The surface covered by this nanobody combines strands, helices and connecting loops of a Bro-N domain-containing protein from Eubacteriales, and it presents both nonpolar and charged side chains. All the structures and outcomes described here were computed, and none was measured in an experiment.

Target sequence: MDGIKTFTNKEFGTVRTIVKDGEPWFVGKDVAEILGYERTTKVISERIDDDDKFMVSSKTQSQFGIELGQRGGWLINESGLYSLILGSKLPKAKTFKR

Starting nanobody: EVQLQASGGGLVQPGGSLRLSCAASGIDVRRSTMSWYRQAPGKQREVVATIGSIFFIYYQDSVEGRFTISRDMAKNTVYLQMNSLKPEDTAVYFCNAKLYGRSGPQYWGQGTQVTVSS

Structure prediction before any mutation:
């Protein structure tokens, strides 16, 4: 296990993160909620390329030491994170676009 | 052409401090995920700290509270401030840049030696 971390930004909240092979993978729901999306699973599925996201099932999430909910959840990389930011007109997303 | 120039290593006593610098050219550190890695003799290279292209900052457990990663957008440079250094911090430290997450190009700098010895 390559290390599971949580990161807290005082302005925006906490993002759970898995670091694998020097690469951060963010819990997609945490990011989408921080940015103010209402349909977090839908937006991640539709806006983020398959190469930039990874599904962790509810049965395997304990092996990562992370709680993603009853049906598991998406992990997204930095490129996936950009897709949510750049495609958004939400107020919080504007603070990250600069 | 992308170049990452790491510097600032040296020999210090335990409890001392060093500041590593990674000057970048050919890329914009603002639009990159920048990391410091280290490799001790006989061990695999490991990530020490990462500063993402947004609010995200990550530290390995063994250095959290002692090391601070930062960047200077005007100088296109990433820093690692290393305080309260311990002998186990002895390693060659490498700067790394990734432009677009998993699928993006990855670049490595030359290493800079950090030695913490009594």

Residues are numbered sequentially along each chain, without an antibody numbering scheme. The starting design could not be placed reliably on the target.

The first variant, Y58W in CDR2, was favored by the calculation. The nanobody now settled into a defined position, with W58 lying against target V19 and G22. The broad indole ring probably covered this small nonpolar patch well, and the mutation was carried forward.

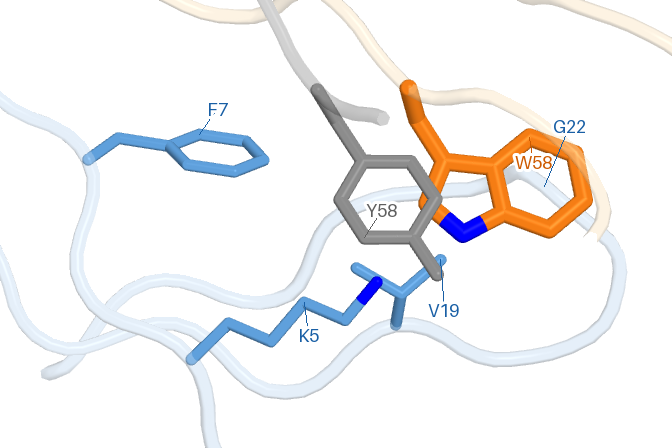
Y58W near target K5, F7, V19 and G22, with the old side chain in gray, the new one in orange and target residues in blue. Each close-up shows one of several predicted models, with close polar atoms joined by dashes; the discussion ignores those that don't recur across predictions.

R31K+G101R scored far below the best design so far. In CDR1, R31 had hydrogen-bonded to target Y82, while the backbone of G101 in CDR3 had bonded to target S79. The variant had no dependable binding position. Lysine's shorter reach or crowding by the new arginine could have been responsible, but the pairing left the two inseparable.

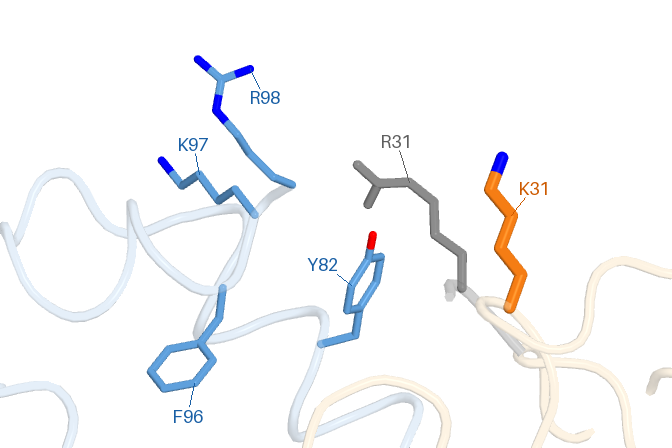
R31K beside target Y82, F96, K97 and R98.

With S53A in CDR2, computed binding was essentially unchanged. Serine had only grazed target E78 and L81, whereas the alanine backbone hydrogen-bonded to E78. Binder I54 gained contact with Y82 but lost a backbone bond to N9, and binder Y100 let go of E78. Gains and losses apparently canceled, and serine stayed.

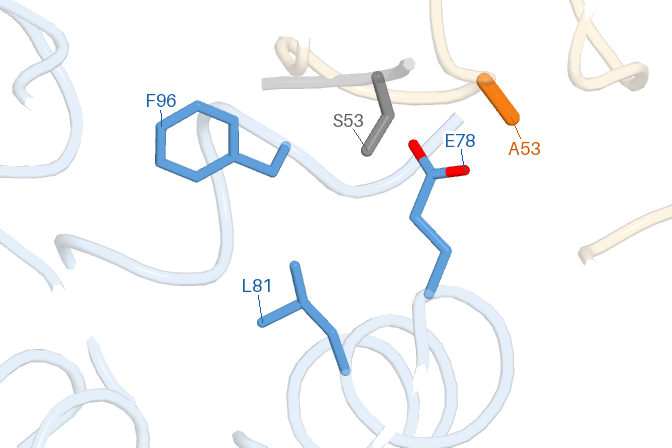
S53A with target E78, L81 and F96.

Y100L in CDR3 was predicted to boost binding. Leucine retained tyrosine's packing against target E78 and Y82 but gave up its hydrogen bond to E78. Meanwhile, binder I54 switched its backbone bond from N9 to E78 and gained contact with Y82. The smaller side chain may have let CDR2 seat more closely, and it was kept.

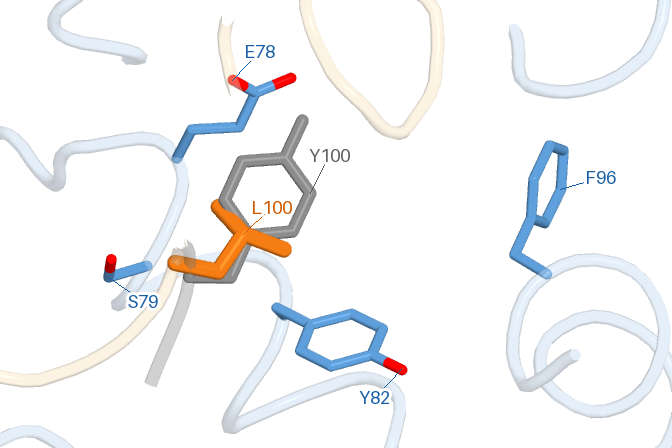
Y100L with target E78, S79, Y82 and F96.

F56S was predicted to destabilize the complex severely. The phenylalanine in CDR2 had nestled among target F7, V19, P24 and F26, and without it the nanobody's placement became uncertain. A small, polar serine presumably left this hydrophobic patch unfilled.

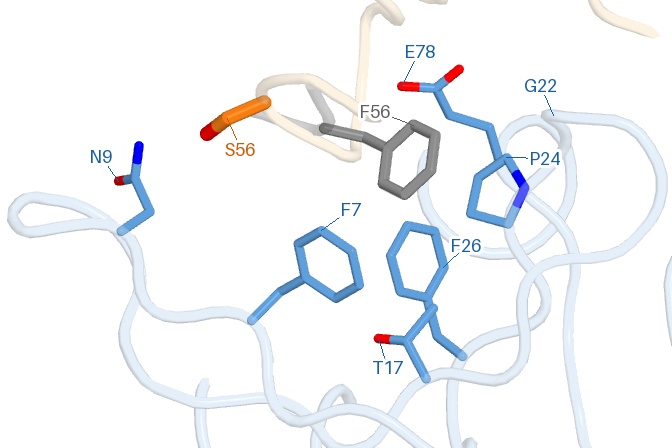
F56S laid onto the earlier design's pose, near target F7, P24 and F26.

Computed binding went down with R30K. This CDR1 arginine had sat close to target R98, a like charge, and lysine made no lasting contact. Removing that encounter might seem helpful, but binder T50 also lost its hydrogen bond to the backbone of G22. The contacts did not reveal how the two changes were linked.

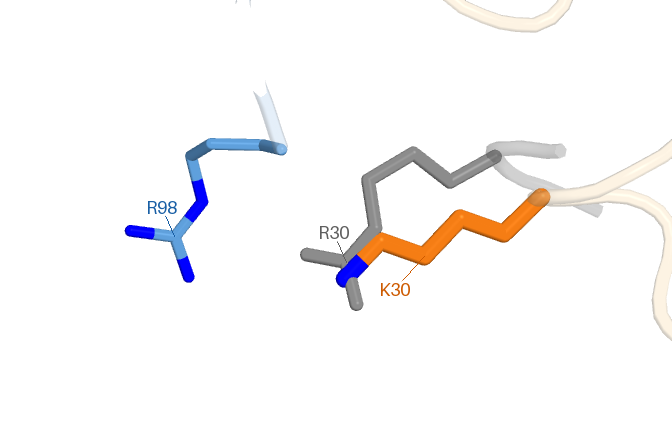
R30K and target R98.

I54L was disfavored by the calculation. Isoleucine had contacted target E78, L81, Y82, I85 and F96, with a backbone bond to E78, whereas leucine retained only L81 and F96. The binder's T50 bond to G22 also disappeared, as did contacts of F55 with F26 and F56 with V19. Moving a single branch in the side chain seemed to unsettle much of CDR2.

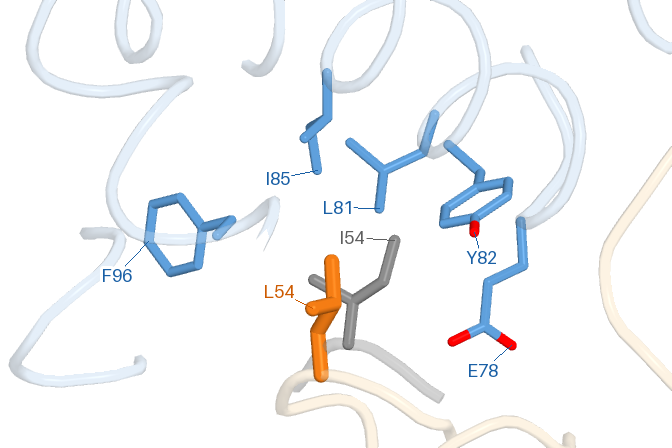
I54L among target E78, L81, Y82, I85 and F96.

For I54D+K98Y, computed binding fell sharply. No reliable arrangement of the complex remained. Aspartate put a negative charge where isoleucine had met nonpolar residues and the acidic E78, while tyrosine removed the salt bridge between K98 in CDR3 and target E23. Either mutation could plausibly have caused the drop.

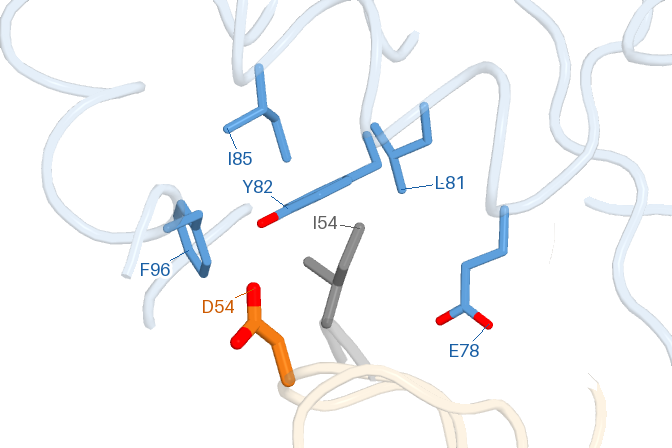
I54D laid onto the earlier design's pose, with target E78, L81, Y82, I85 and F96.

G52F in CDR2 scored far below the best design so far. Glycine had only brushed target E78, and the variant could not be positioned with confidence. The slight contact evidently did not mean that there was room for a ring.

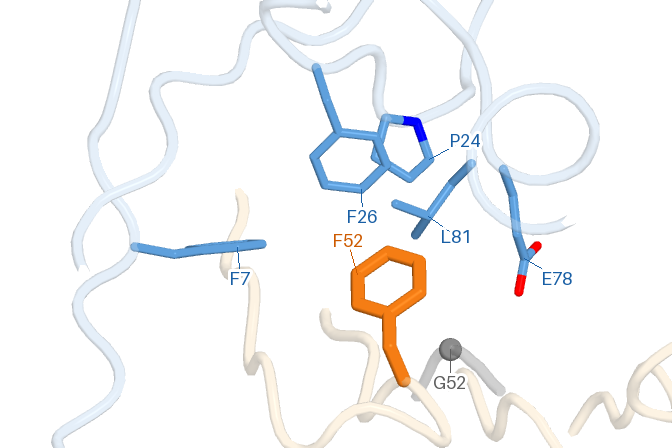
G52F near target F7, P24, F26, E78 and L81.

G52M was also strongly disfavored. Methionine is more flexible than phenylalanine, yet it too left the complex poorly defined. The two results suggested that this position lacked space for a large side chain, or that the loop needed glycine's backbone freedom.

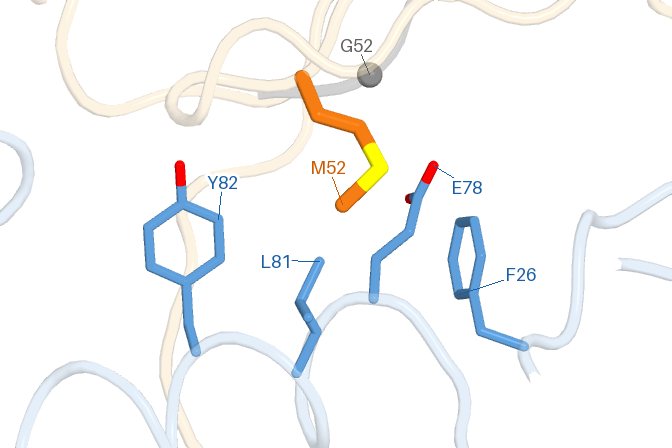
G52M near target F26, E78, L81 and Y82.

G101S left predicted binding about where it was. The backbone hydrogen bond to target S79 gave way to a glancing contact, while binder R102 came to rest against target D49. A small side chain thus appeared tolerable here, but it brought no advantage and glycine was retained.

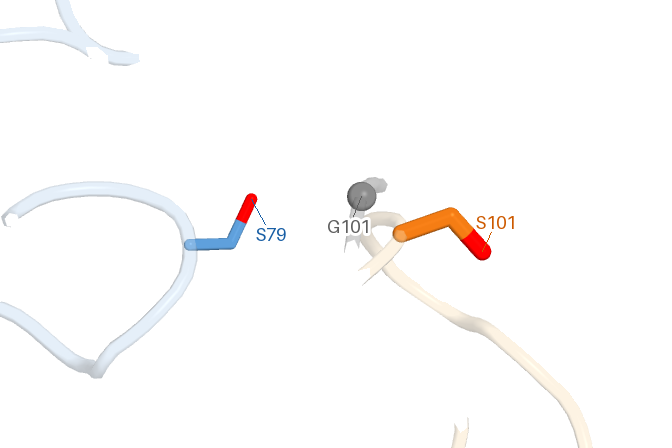
G101S beside target S79.

S53A, now tested in the design containing L100, was predicted to stabilize the complex. Serine and alanine both made a backbone hydrogen bond to target E78, so the contacts did not explain the gain. The mutation was carried forward. Its earlier neutrality illustrates how the effect of a substitution can depend on the rest of the binder.

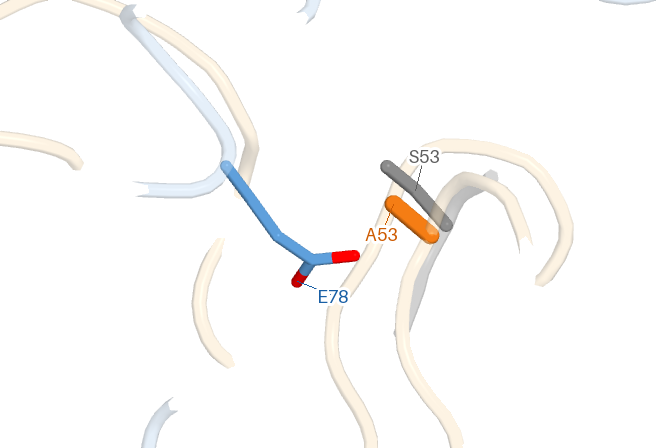
S53A beside target E78.

The reversion W58Y was predicted to diminish binding. Tyrosine still contacted target V19 and G22 and even reached K5, but framework residue V47 lost its contact with target D21. In agreement with the first variant, the larger tryptophan seemed better suited to this part of the interface.

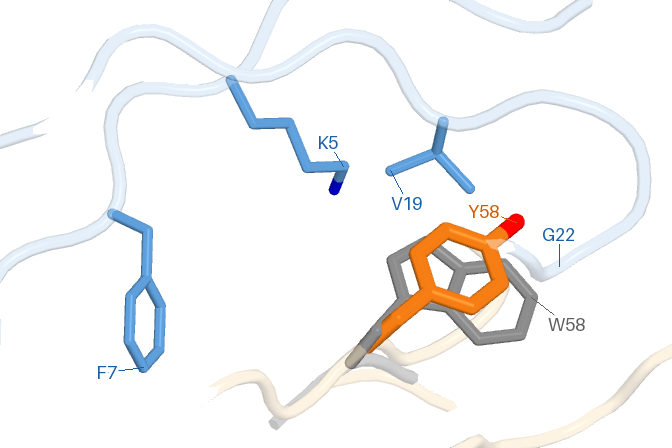
W58Y with target K5, F7, V19 and G22.

With I54M, computed binding went down steeply. Methionine preserved the backbone bond to target E78 and the packing against L81 and Y82, but it lost I85 and F96. As with leucine, hydrophobicity alone was insufficient, which suggested that the site suited isoleucine's compact, β-branched shape.

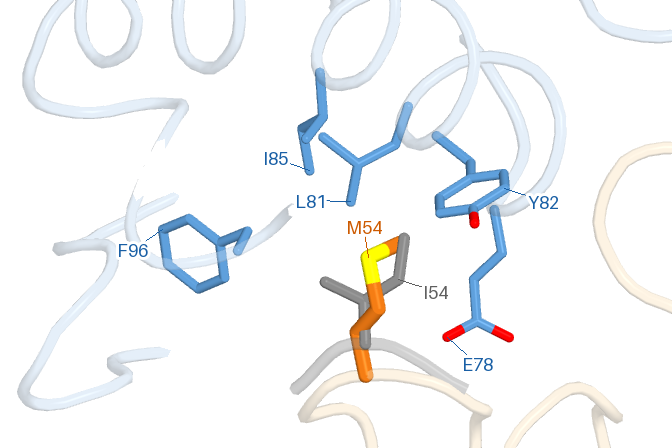
I54M among target E78, L81, Y82, I85 and F96.

L100I scored below the best design so far. Isoleucine added target S79 to leucine's contacts with E78 and Y82, and binder F56 picked up T17. However, binder V47 parted from D21 and W58 from G22. Branching closer to the backbone may have shifted the nanobody at the expense of these other contacts.

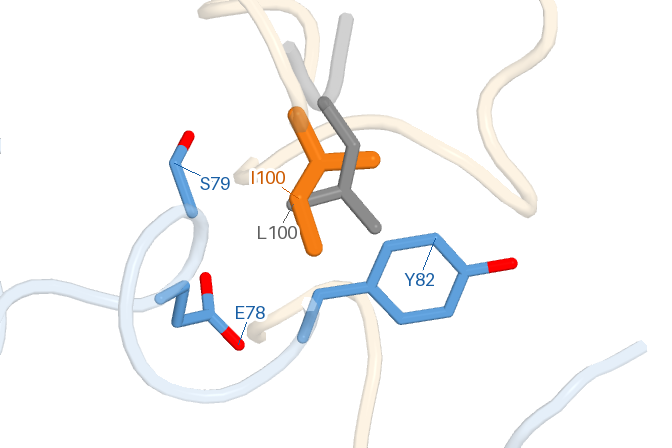
L100I with target E78, S79 and Y82.

T33S+L99P was favored by the calculation. In CDR1, threonine's hydrogen bond to target E78 dwindled to a light touch from serine, and neither residue at position 99 in CDR3 made persistent contact with the target. Binder R31 gained packing against target R98, while F56 lost F26. Proline might have stiffened CDR3 usefully, but neither mutation was tested alone, and both were kept.

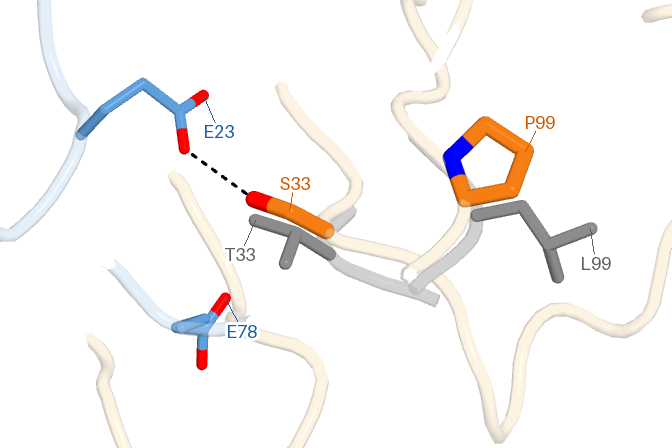
T33S+L99P with target E23 and E78.

S103P+G104R in CDR3 made no appreciable difference to computed binding. Proline lost serine's marginal contact with target D51, while arginine formed a salt bridge with target D52, where glycine had made no stable contact. Exposed salt bridges often contribute little because water competes for both partners, although the proline could also have offset a gain. The pair was not adopted.

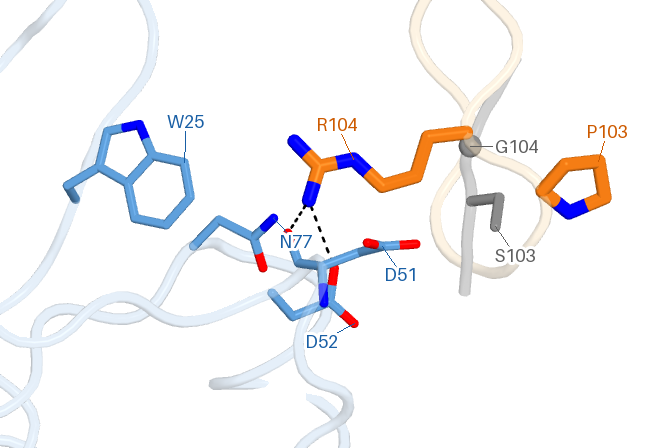
S103P+G104R near target W25, D51, D52 and N77.

The best design overall therefore carried T33S+S53A+Y58W+L99P+Y100L. It scored far above the starting nanobody, and its interface was predicted with moderate confidence.

Final nanobody: EVQLQASGGGLVQPGGSLRLSCAASGIDVRRSSMSWYRQAPGKQREVVATIGAIFFIWYQDSVEGRFTISRDMAKNTVYLQMNSLKPEDTAVYFCNAKPLGRSGPQYWGQGTQVTVSS

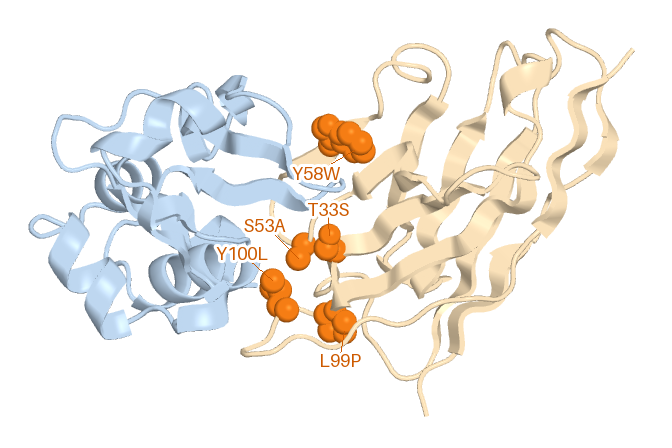
The whole final complex, with the target in pale blue, the binder in pale orange and side chains that differ from the start as orange spheres.

For this target, the predictions favored a closely fitted hydrophobic CDR2. Binder position 54 called for isoleucine against target L81, Y82, I85 and F96. Phenylalanine at 56 covered F7, V19 and P24, and tryptophan at 58 covered V19 and G22. Binder F55, which was never varied, lay against N9, F12, F26 and L81. Small residues were preferred alongside them, with glycine at 52 and, in the later background, alanine at 53. In CDR3, leucine at 100 was the favored partner for target E78 and Y82.

Polar contacts surrounded this core in the model. The backbones of binder A53 and I54 bonded to target E78, T50 to the backbone of G22, and R31 to Y82 and the backbones of K97 and R98. Binder K98 and R102 formed salt bridges with E23 and D49, although their individual contributions were not isolated. The predictions argued against bulk at binder position 52, a small polar residue at 56 and lysine at 30. They also disfavored seemingly conservative hydrophobic swaps at 54, 58 and 100, where side-chain shape appeared to matter as much as nonpolar character.